Q: The site on this target, the Lcl C-terminal domain-containing protein from Acinetobacter, has a tryptophan on one of its strands. How does a minibinder approach it, starting from these sequences?

Target: MKASYNALLITVMSTLLAHTTYAQTCNSQIKKVVPDTRYQIVEGSNGSEVKDIKTGLIWQRCSVGQMWANNQCYGTPQSYTWSEALQKTKALGNSYRLPNVKELQTLVEEACISPAINETIFPTTAINDYWSSSPKTSDNRYAWSVNFEEGTVNSDSIYYKTAKKFNVRAVRNSN

Starting binder: MRRRAFRFRFRRESSSGTVSEAELESFLSDISDDFGVDDFSEYEIEVSIDDNGDVIIDLYEEL

Structure prediction before any mutation:
Amino acid sequence: MKASYNALLITVMSTLLAHTTYAQTCNSQIKKVVPDTRYQIVEGSNGSEVKDIKTGLIWQRCSVGQMWANNQCYGTPQSYTWSEALQKTKALGNSYRLPNVKELQTLVEEACISPAINETIFPTTAINDYWSSSPKTSDNRYAWSVNFEEGTVNSDSIYYKTAKKFNVRAVRNSN
Amino acid sequence: MRRRAFRFRFRRESSSGTVSEAELESFLSDISDDFGVDDFSEYEIEVSIDDNGDVIIDLYEEL
Repeated sequence: MKASYNALLITVMSTLLAHTTYAQTCNSQIKKVVPDTRYQIVEGSNGSEVKDIKTGLIWQRCSVGQMWANNQCYGTPQSYTWSEALQKTKALGNSYRLPNVKELQTLVEEACISPAINETIFPTTAINDYWSSSPKTSDNRYAWSVNFEEGTVNSDSIYYKTAKKFNVRAVRNSN
Repeated sequence: MRRRAFRFRFRRESSSGTVSEAELESFLSDISDDFGVDDFSEYEIEVSIDDNGDVIIDLYEEL
């Protein structure tokens, strides 16, 4: 009396691999251009603004469309046409404006990519283009932008029929 | 040792072939006019073409 069944139990172990979004990559052999020590928290801003001690400029730490709370930027950075970016930054009040391209370039951390910015000071910076206020002198249908994937300067259409939408970071002069 | 000070991307109306001297002069003129780079001899300039046919101009400075 022998009944032998070879029941091959194949257990399929499903592992759920979490796909992480981009993590910043920095080259430790390159000296950082914009270390944490370049920035000072602005008194009375609840930590939401920083002064760049080299330029004297005051930056919002969050991208436009996000909300500063609990030392973080909540929500998604919003995208705007160039004309909307000019209006949105002015509407913030407190002398906020769209940075010109030379000012915007000062945020670029060349030692890092994805994003090419000081991510401690500017958390959740989008890995995309950010508008500057600088029109392209040779062709006024275009304005300059900085892409924070690698810190690349681009020009893109501001002409209403073909306008691009990019992210925005507001700046003001110190008092 | 050198550090990349700027990376520029320029689209071309014609995305075929190498970058002409006239195109390069036009791109460098835009950089000079709009970024205030008046003395390119301060930089090591590298020109390349990306996968989309766009012209990449990297300006390196000595550390």

A: The structures and outcomes discussed here are all computed, and none is measured. The tryptophan is the target's W144, and the binder meets it with F10 on its first strand and D30, D34 and F35 on its first helix. That binder strand also pairs with the target strand carrying V153, through backbone hydrogen bonds from R7 and R9. Each variant is compared with the template, meaning the best design so far, which at first is the starting binder.

Q: What does R4K/R11K do in the binder?

A: Predicted affinity is lower. In the template, R4 on the first strand hydrogen-bonds to the backbone of the target's E150, and R11 in the following loop forms a salt bridge with the target's D156. Neither lysine holds a steady contact, and the binder sits differently. Lysine keeps the charge but lacks arginine's broad hydrogen-bonding group, which may matter at either position.

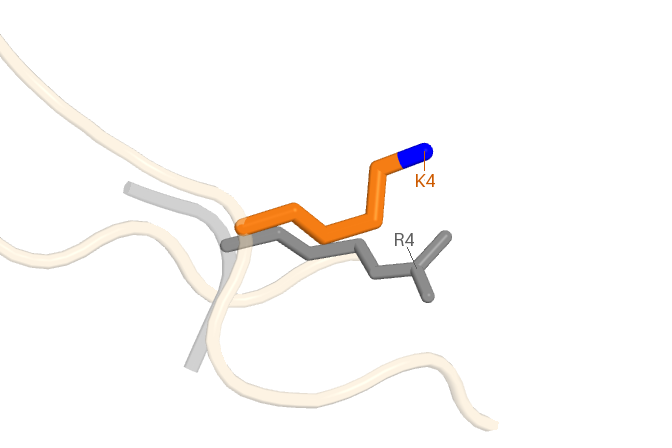
R4K with the old binder laid onto the new pose, old side chain gray and new one orange; target residues, blue in close-ups, are too distant to be drawn. Each close-up shows one of several predicted models, with close polar atoms joined by dashes; only those that persist from model to model count as bonds in the text.

Q: And L63V, at the binder's C-terminus?

A: The modelled interface deteriorates. Neither leucine nor valine touches the target steadily there. Elsewhere, the binder's F8 reaches the target's W144, while R9 gains a backbone hydrogen bond with the target's S155 and F10 leans against that serine. These added contacts do not explain the decline.

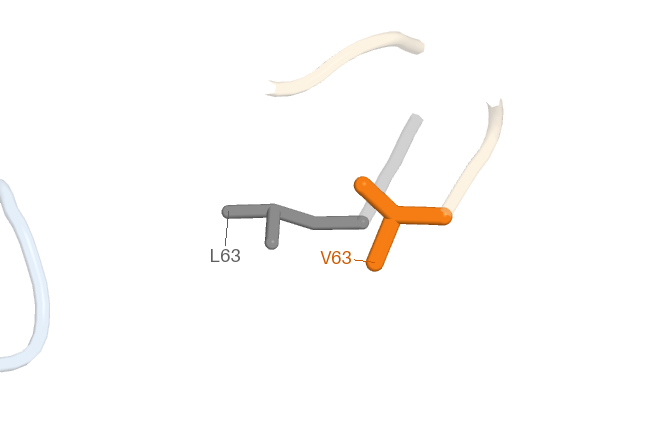
L63V, with no target residue near enough to be drawn.

Q: How does R4K/A5R fare?

A: It has lower predicted affinity than the template. The bond from position 4 to the target's E150 disappears, as does the hydrogen bond from the backbone of A5 to the target's Q105, and the pose changes. Both variants containing R4K shift the binder, which casts suspicion on that replacement, but neither tests it alone.

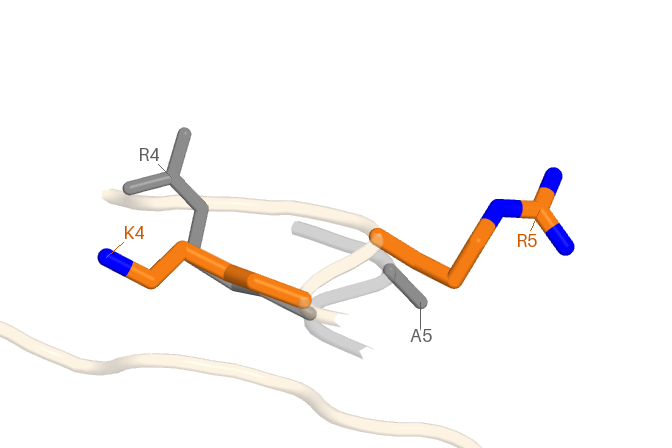
R4K/A5R with the old binder laid onto the new pose and no target residue within drawing range.

Q: What about F8V/F35Y?

A: The modelled interface deteriorates sharply, and the binder can no longer be placed with confidence. In the template, F8 lies against the target's V153, while F35 nestles among the target's V101, W144 and V153. Valine shortens the reach of the strand's side chain, and tyrosine brings a hydroxyl into a largely nonpolar patch. Either could be responsible.

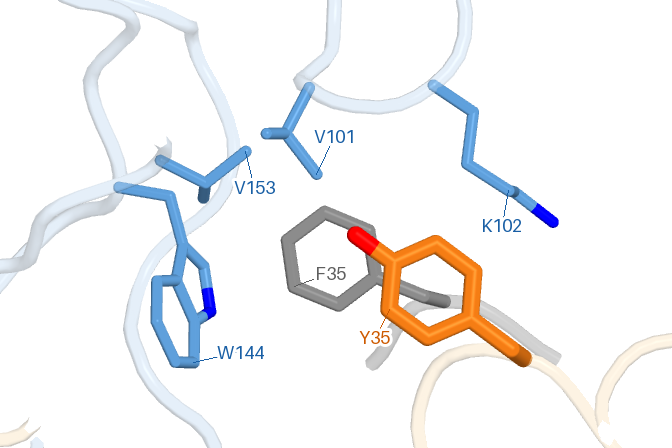
F35Y, with the variant laid onto the earlier pose beside target residues V101, K102, W144 and V153.

Q: What happens with F35A?

A: Predicted affinity is far lower, and no reliable pose emerges. Alanine's methyl group cannot span the space between the target's V101, W144 and V153 as the phenyl ring does. Since this replacement comes alone, it suggests that the interface depends heavily on filling that space.

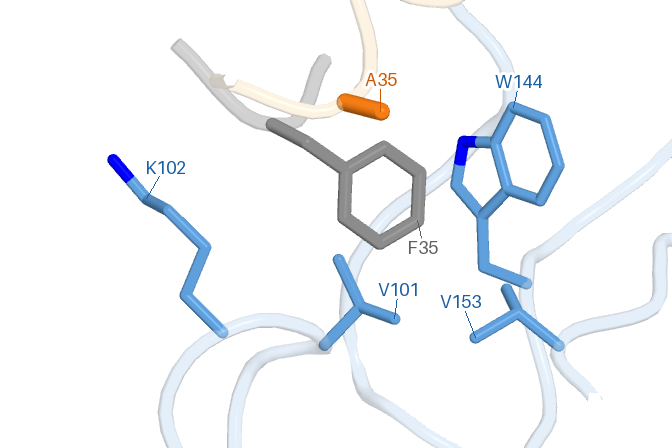
F35A, with the variant laid onto the earlier pose beside target residues V101, K102, W144 and V153.

Q: Back on the binder's strand, what does F6N do?

A: The modelled interface deteriorates. F6 rests against Q105 on the target's helix, whereas asparagine finds no lasting contact and the binder takes a different pose. Although glutamine is polar, its methylene groups and flat amide can lie against a ring, and the small asparagine probably offers too little surface.

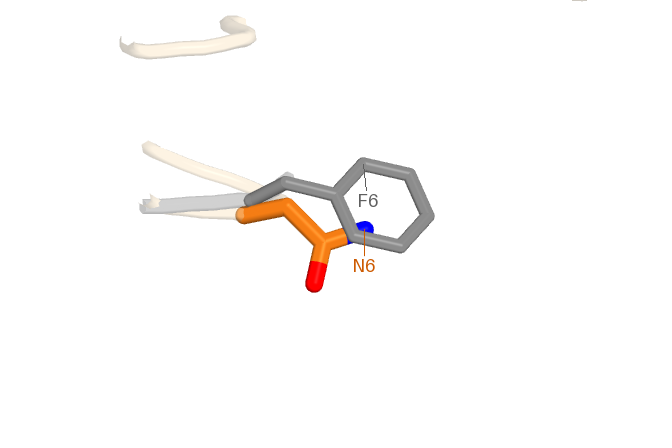
F6N with the old binder laid onto the new pose and no target residue close enough to show.

Q: And V37I, in the loop after the binder's first helix?

A: Predicted affinity is higher, and this variant becomes the template. Neither valine nor isoleucine makes a steady target contact, so the contacts do not account for the gain. The extra carbon might help the binder's own packing near F35, but that is conjecture.

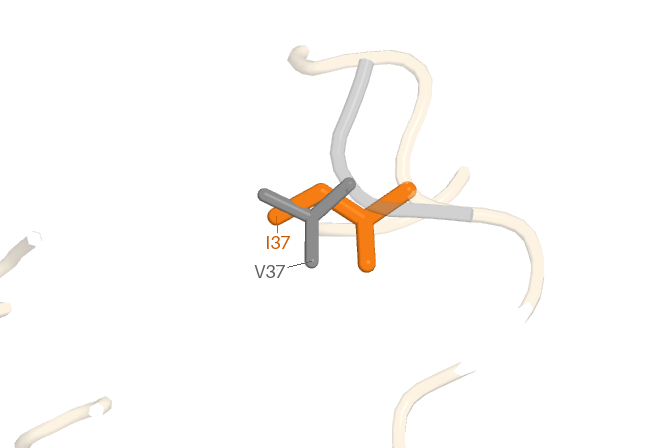
V37I, with no target residue near enough to appear.

Q: What comes of E13P/F35A?

A: The modelled interface deteriorates severely, leaving the binder's position uncertain. In the template, E13 sits in a loop with no steady target contact, while F35 again meets the target's V101, W144 and V153. F35A alone has a similar effect on the earlier template, so losing the ring is probably sufficient, and little can be said about the proline.

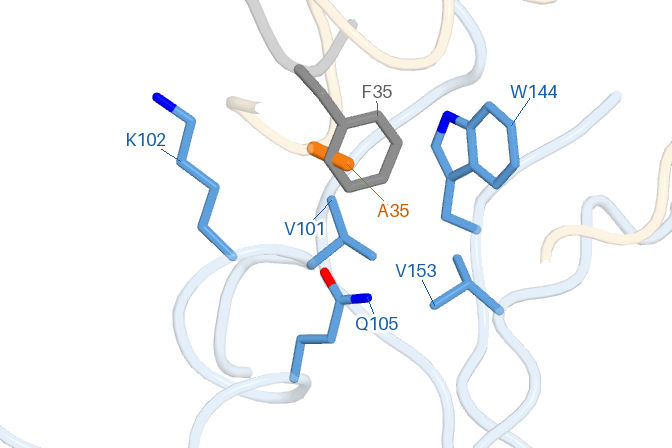
F35A with target residues V101, K102, Q105, W144 and V153.

Q: How does F35M compare?

A: Predicted affinity is about unchanged, and the template stays. Methionine keeps the contact with the target's V101 and adds Q105, but gives up W144 and V153. Meanwhile the binder's R4, which in this template lies against the target's E110 and shares a backbone hydrogen bond with it, trades those contacts for a salt bridge. A long, flexible, nonpolar side chain seems able to stand in for the ring in this setting.

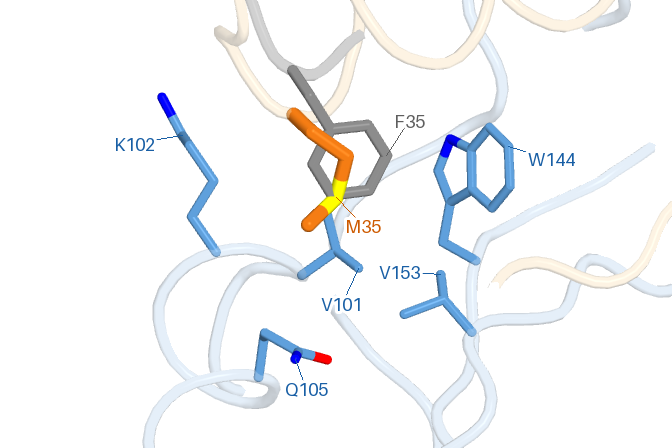
F35M with target residues V101, K102, Q105, W144 and V153.

Q: And F35R?

A: Predicted affinity is much lower, with no dependable placement of the binder. Arginine is long too, but it would bring a charge into the ring's place among the target's V101, W144 and V153, near the positive K102. The contrast with methionine suggests that this position needs nonpolar character as well as size.

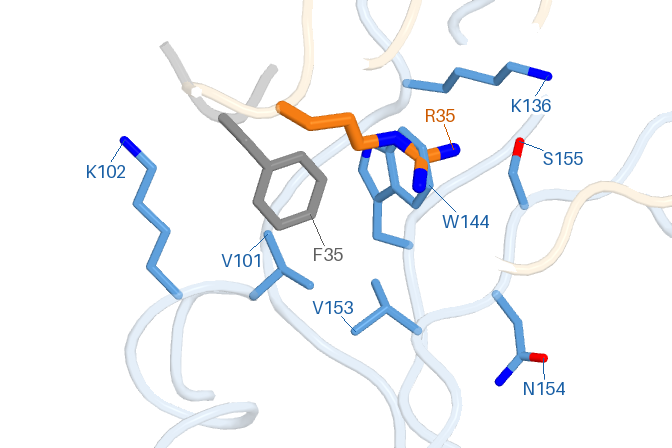
F35R, with the variant laid onto the earlier pose among target residues V101, K102, K136, W144, V153, N154 and S155.

Q: What does R9Q do to the paired strand?

A: The modelled interface deteriorates. Like arginine, glutamine makes the backbone hydrogen bond with the target's V153 and lies alongside N154. The unchanged contacts leave the result unexplained, though arginine's length or charge may contribute something.

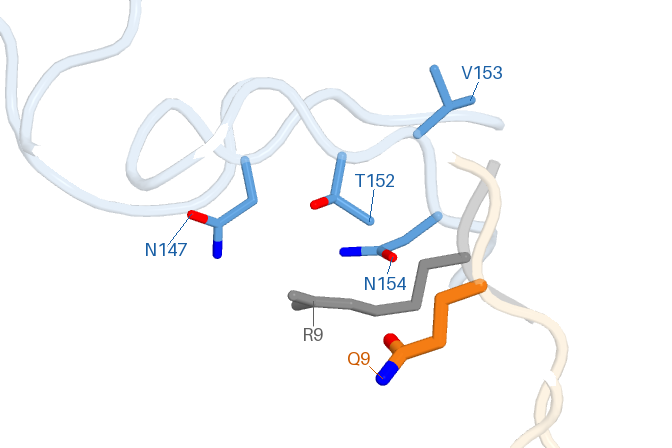
R9Q with target residues N147, T152, V153 and N154.

Q: And its neighbour, with F10V?

A: This variant has lower predicted affinity. F10 presses against the target's W144, and valine makes no steady contact at all. The binder's D30 also stops resting against W144. Valine generally suits strands, but it appears too short to reach the tryptophan, and losing the ring may loosen the arrangement around it.

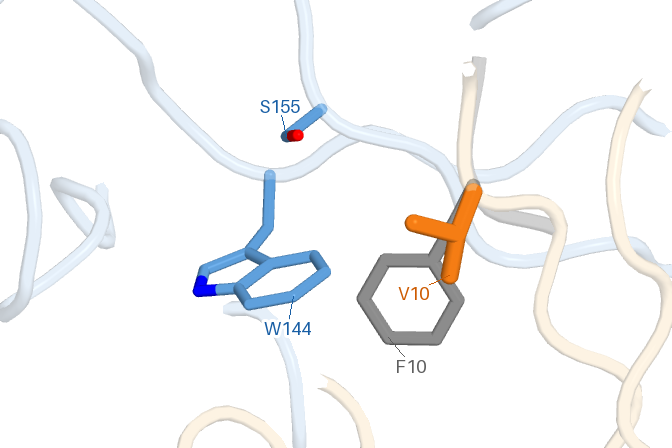
F10V with target residues W144 and S155.

Q: What is the result of R9I/E13S?

A: The modelled interface deteriorates greatly. Isoleucine keeps the backbone bond with the target's V153 and the contact with N154, and it also touches T152. Position 13 has no steady target contact as either glutamate or serine. The contacts thus give no reason for the drop. Both variants that remove R9 fare poorly, but the size of this loss cannot be assigned to R9I alone.

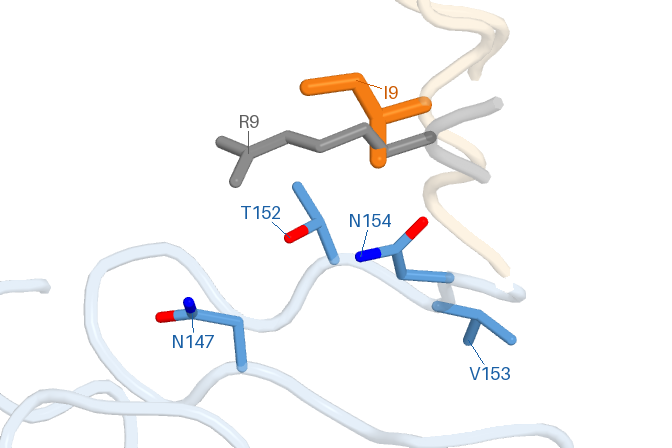
R9I with target residues N147, T152, V153 and N154.

Q: How about R12M, in the loop after that strand?

A: Predicted affinity comes out lower. Neither side chain engages the target steadily, so there is no lost contact to blame. Exchanging a charged residue for a nonpolar one could affect the loop or the binder's overall electrostatics.

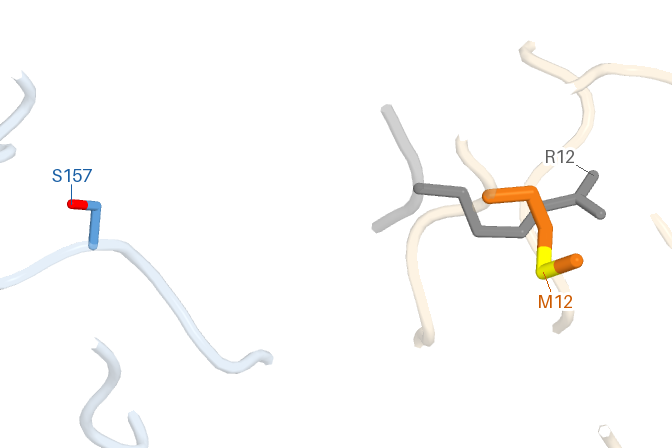
R12M with target residue S157.

Q: What does F6Y/R7K do?

A: The modelled interface improves, and both replacements join V37I in the template. Y6 lies against the target's Q105 as F6 does, retaining the ring that asparagine lacks. K7 keeps the contact with the target's T152 and the backbone bond with V153, but loses arginine's salt bridge with E150, so that bridge appears dispensable here. Tyrosine's hydroxyl may suit the polar surroundings, yet neither residue gains a contact, and neither can be credited separately.

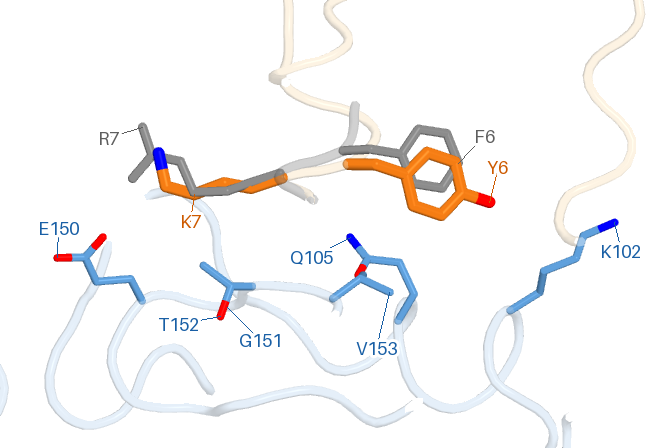
F6Y/R7K with target residues K102, Q105, E150, G151, T152 and V153.

Q: On that template, what about F35M/L63V?

A: Predicted affinity is far lower. F35 now touches the target's V101, K102, W144 and V153, and methionine retains only V101. The binder's R4 exchanges its backbone hydrogen bond with the target's E110 for a salt bridge, while position 63 remains without a steady contact. Poorer filling of the patch is a plausible cause, though L63V, unfavorable by itself earlier, may contribute.

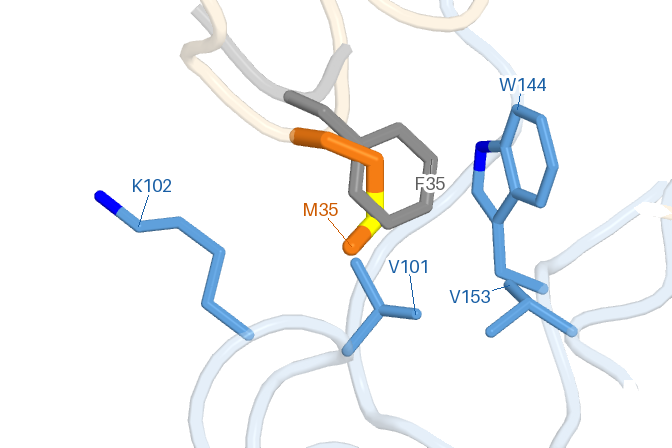
F35M with target residues V101, K102, W144 and V153.

Q: And F35M by itself on the same template?

A: The modelled interface deteriorates, though less than with L63V alongside. Methionine again holds only the target's V101, and the binder's R4 swaps its backbone bond and close fit with E110 for a salt bridge. The same replacement is neutral on the earlier template, where methionine also reaches Q105 and the ring has no K102 contact to lose. That difference may be why its effect depends on the surrounding sequence.

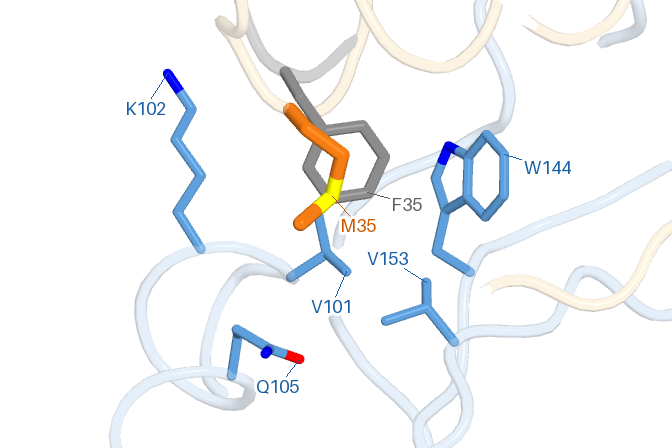
F35M with target residues V101, K102, Q105, W144 and V153.

Q: Which design is best overall?

A: The one carrying F6Y/R7K/V37I. Its predicted affinity is far higher than the starting binder's, and its interface is modelled with confidence.

Final binder: MRRRAYKFRFRRESSSGTVSEAELESFLSDISDDFGIDDFSEYEIEVSIDDNGDVIIDLYEEL

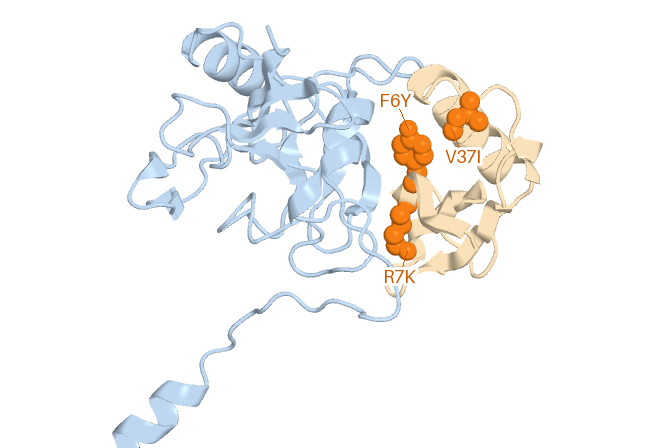
The final complex, with the target pale blue, the binder pale orange and the side chains that differ from the start as orange spheres.

Q: So what does this target want from a binder?

A: The predictions favor a strand that pairs with the target's V153 through the backbone at binder positions 7 and 9, together with a helix that sets F35 among the target's V101, K102, W144 and V153. Phenylalanine is the most dependable choice there: alanine and arginine cost the pose, and methionine at best matches it. They also favor aromatic rings at binder position 6, against Q105, and position 10, against W144. F8 covers V153, though it is never replaced alone.

Around this core, the best model has the binder's D30 engaging the target's K136 and S138, and D34 hydrogen-bonding to T137 and W144; neither aspartate is tested. The predictions favor keeping arginine at binder positions 9 and 12 and, on evidence from paired replacements only, at 4 and 11, which reach the target's E110, E150 and D156. Lysine serves at 7 alongside Y6, and I37 and L63 are preferred to valine for reasons the contacts do not reveal. Above all, the predictions argue against shrinking the aromatic side chains or putting a charge at position 35.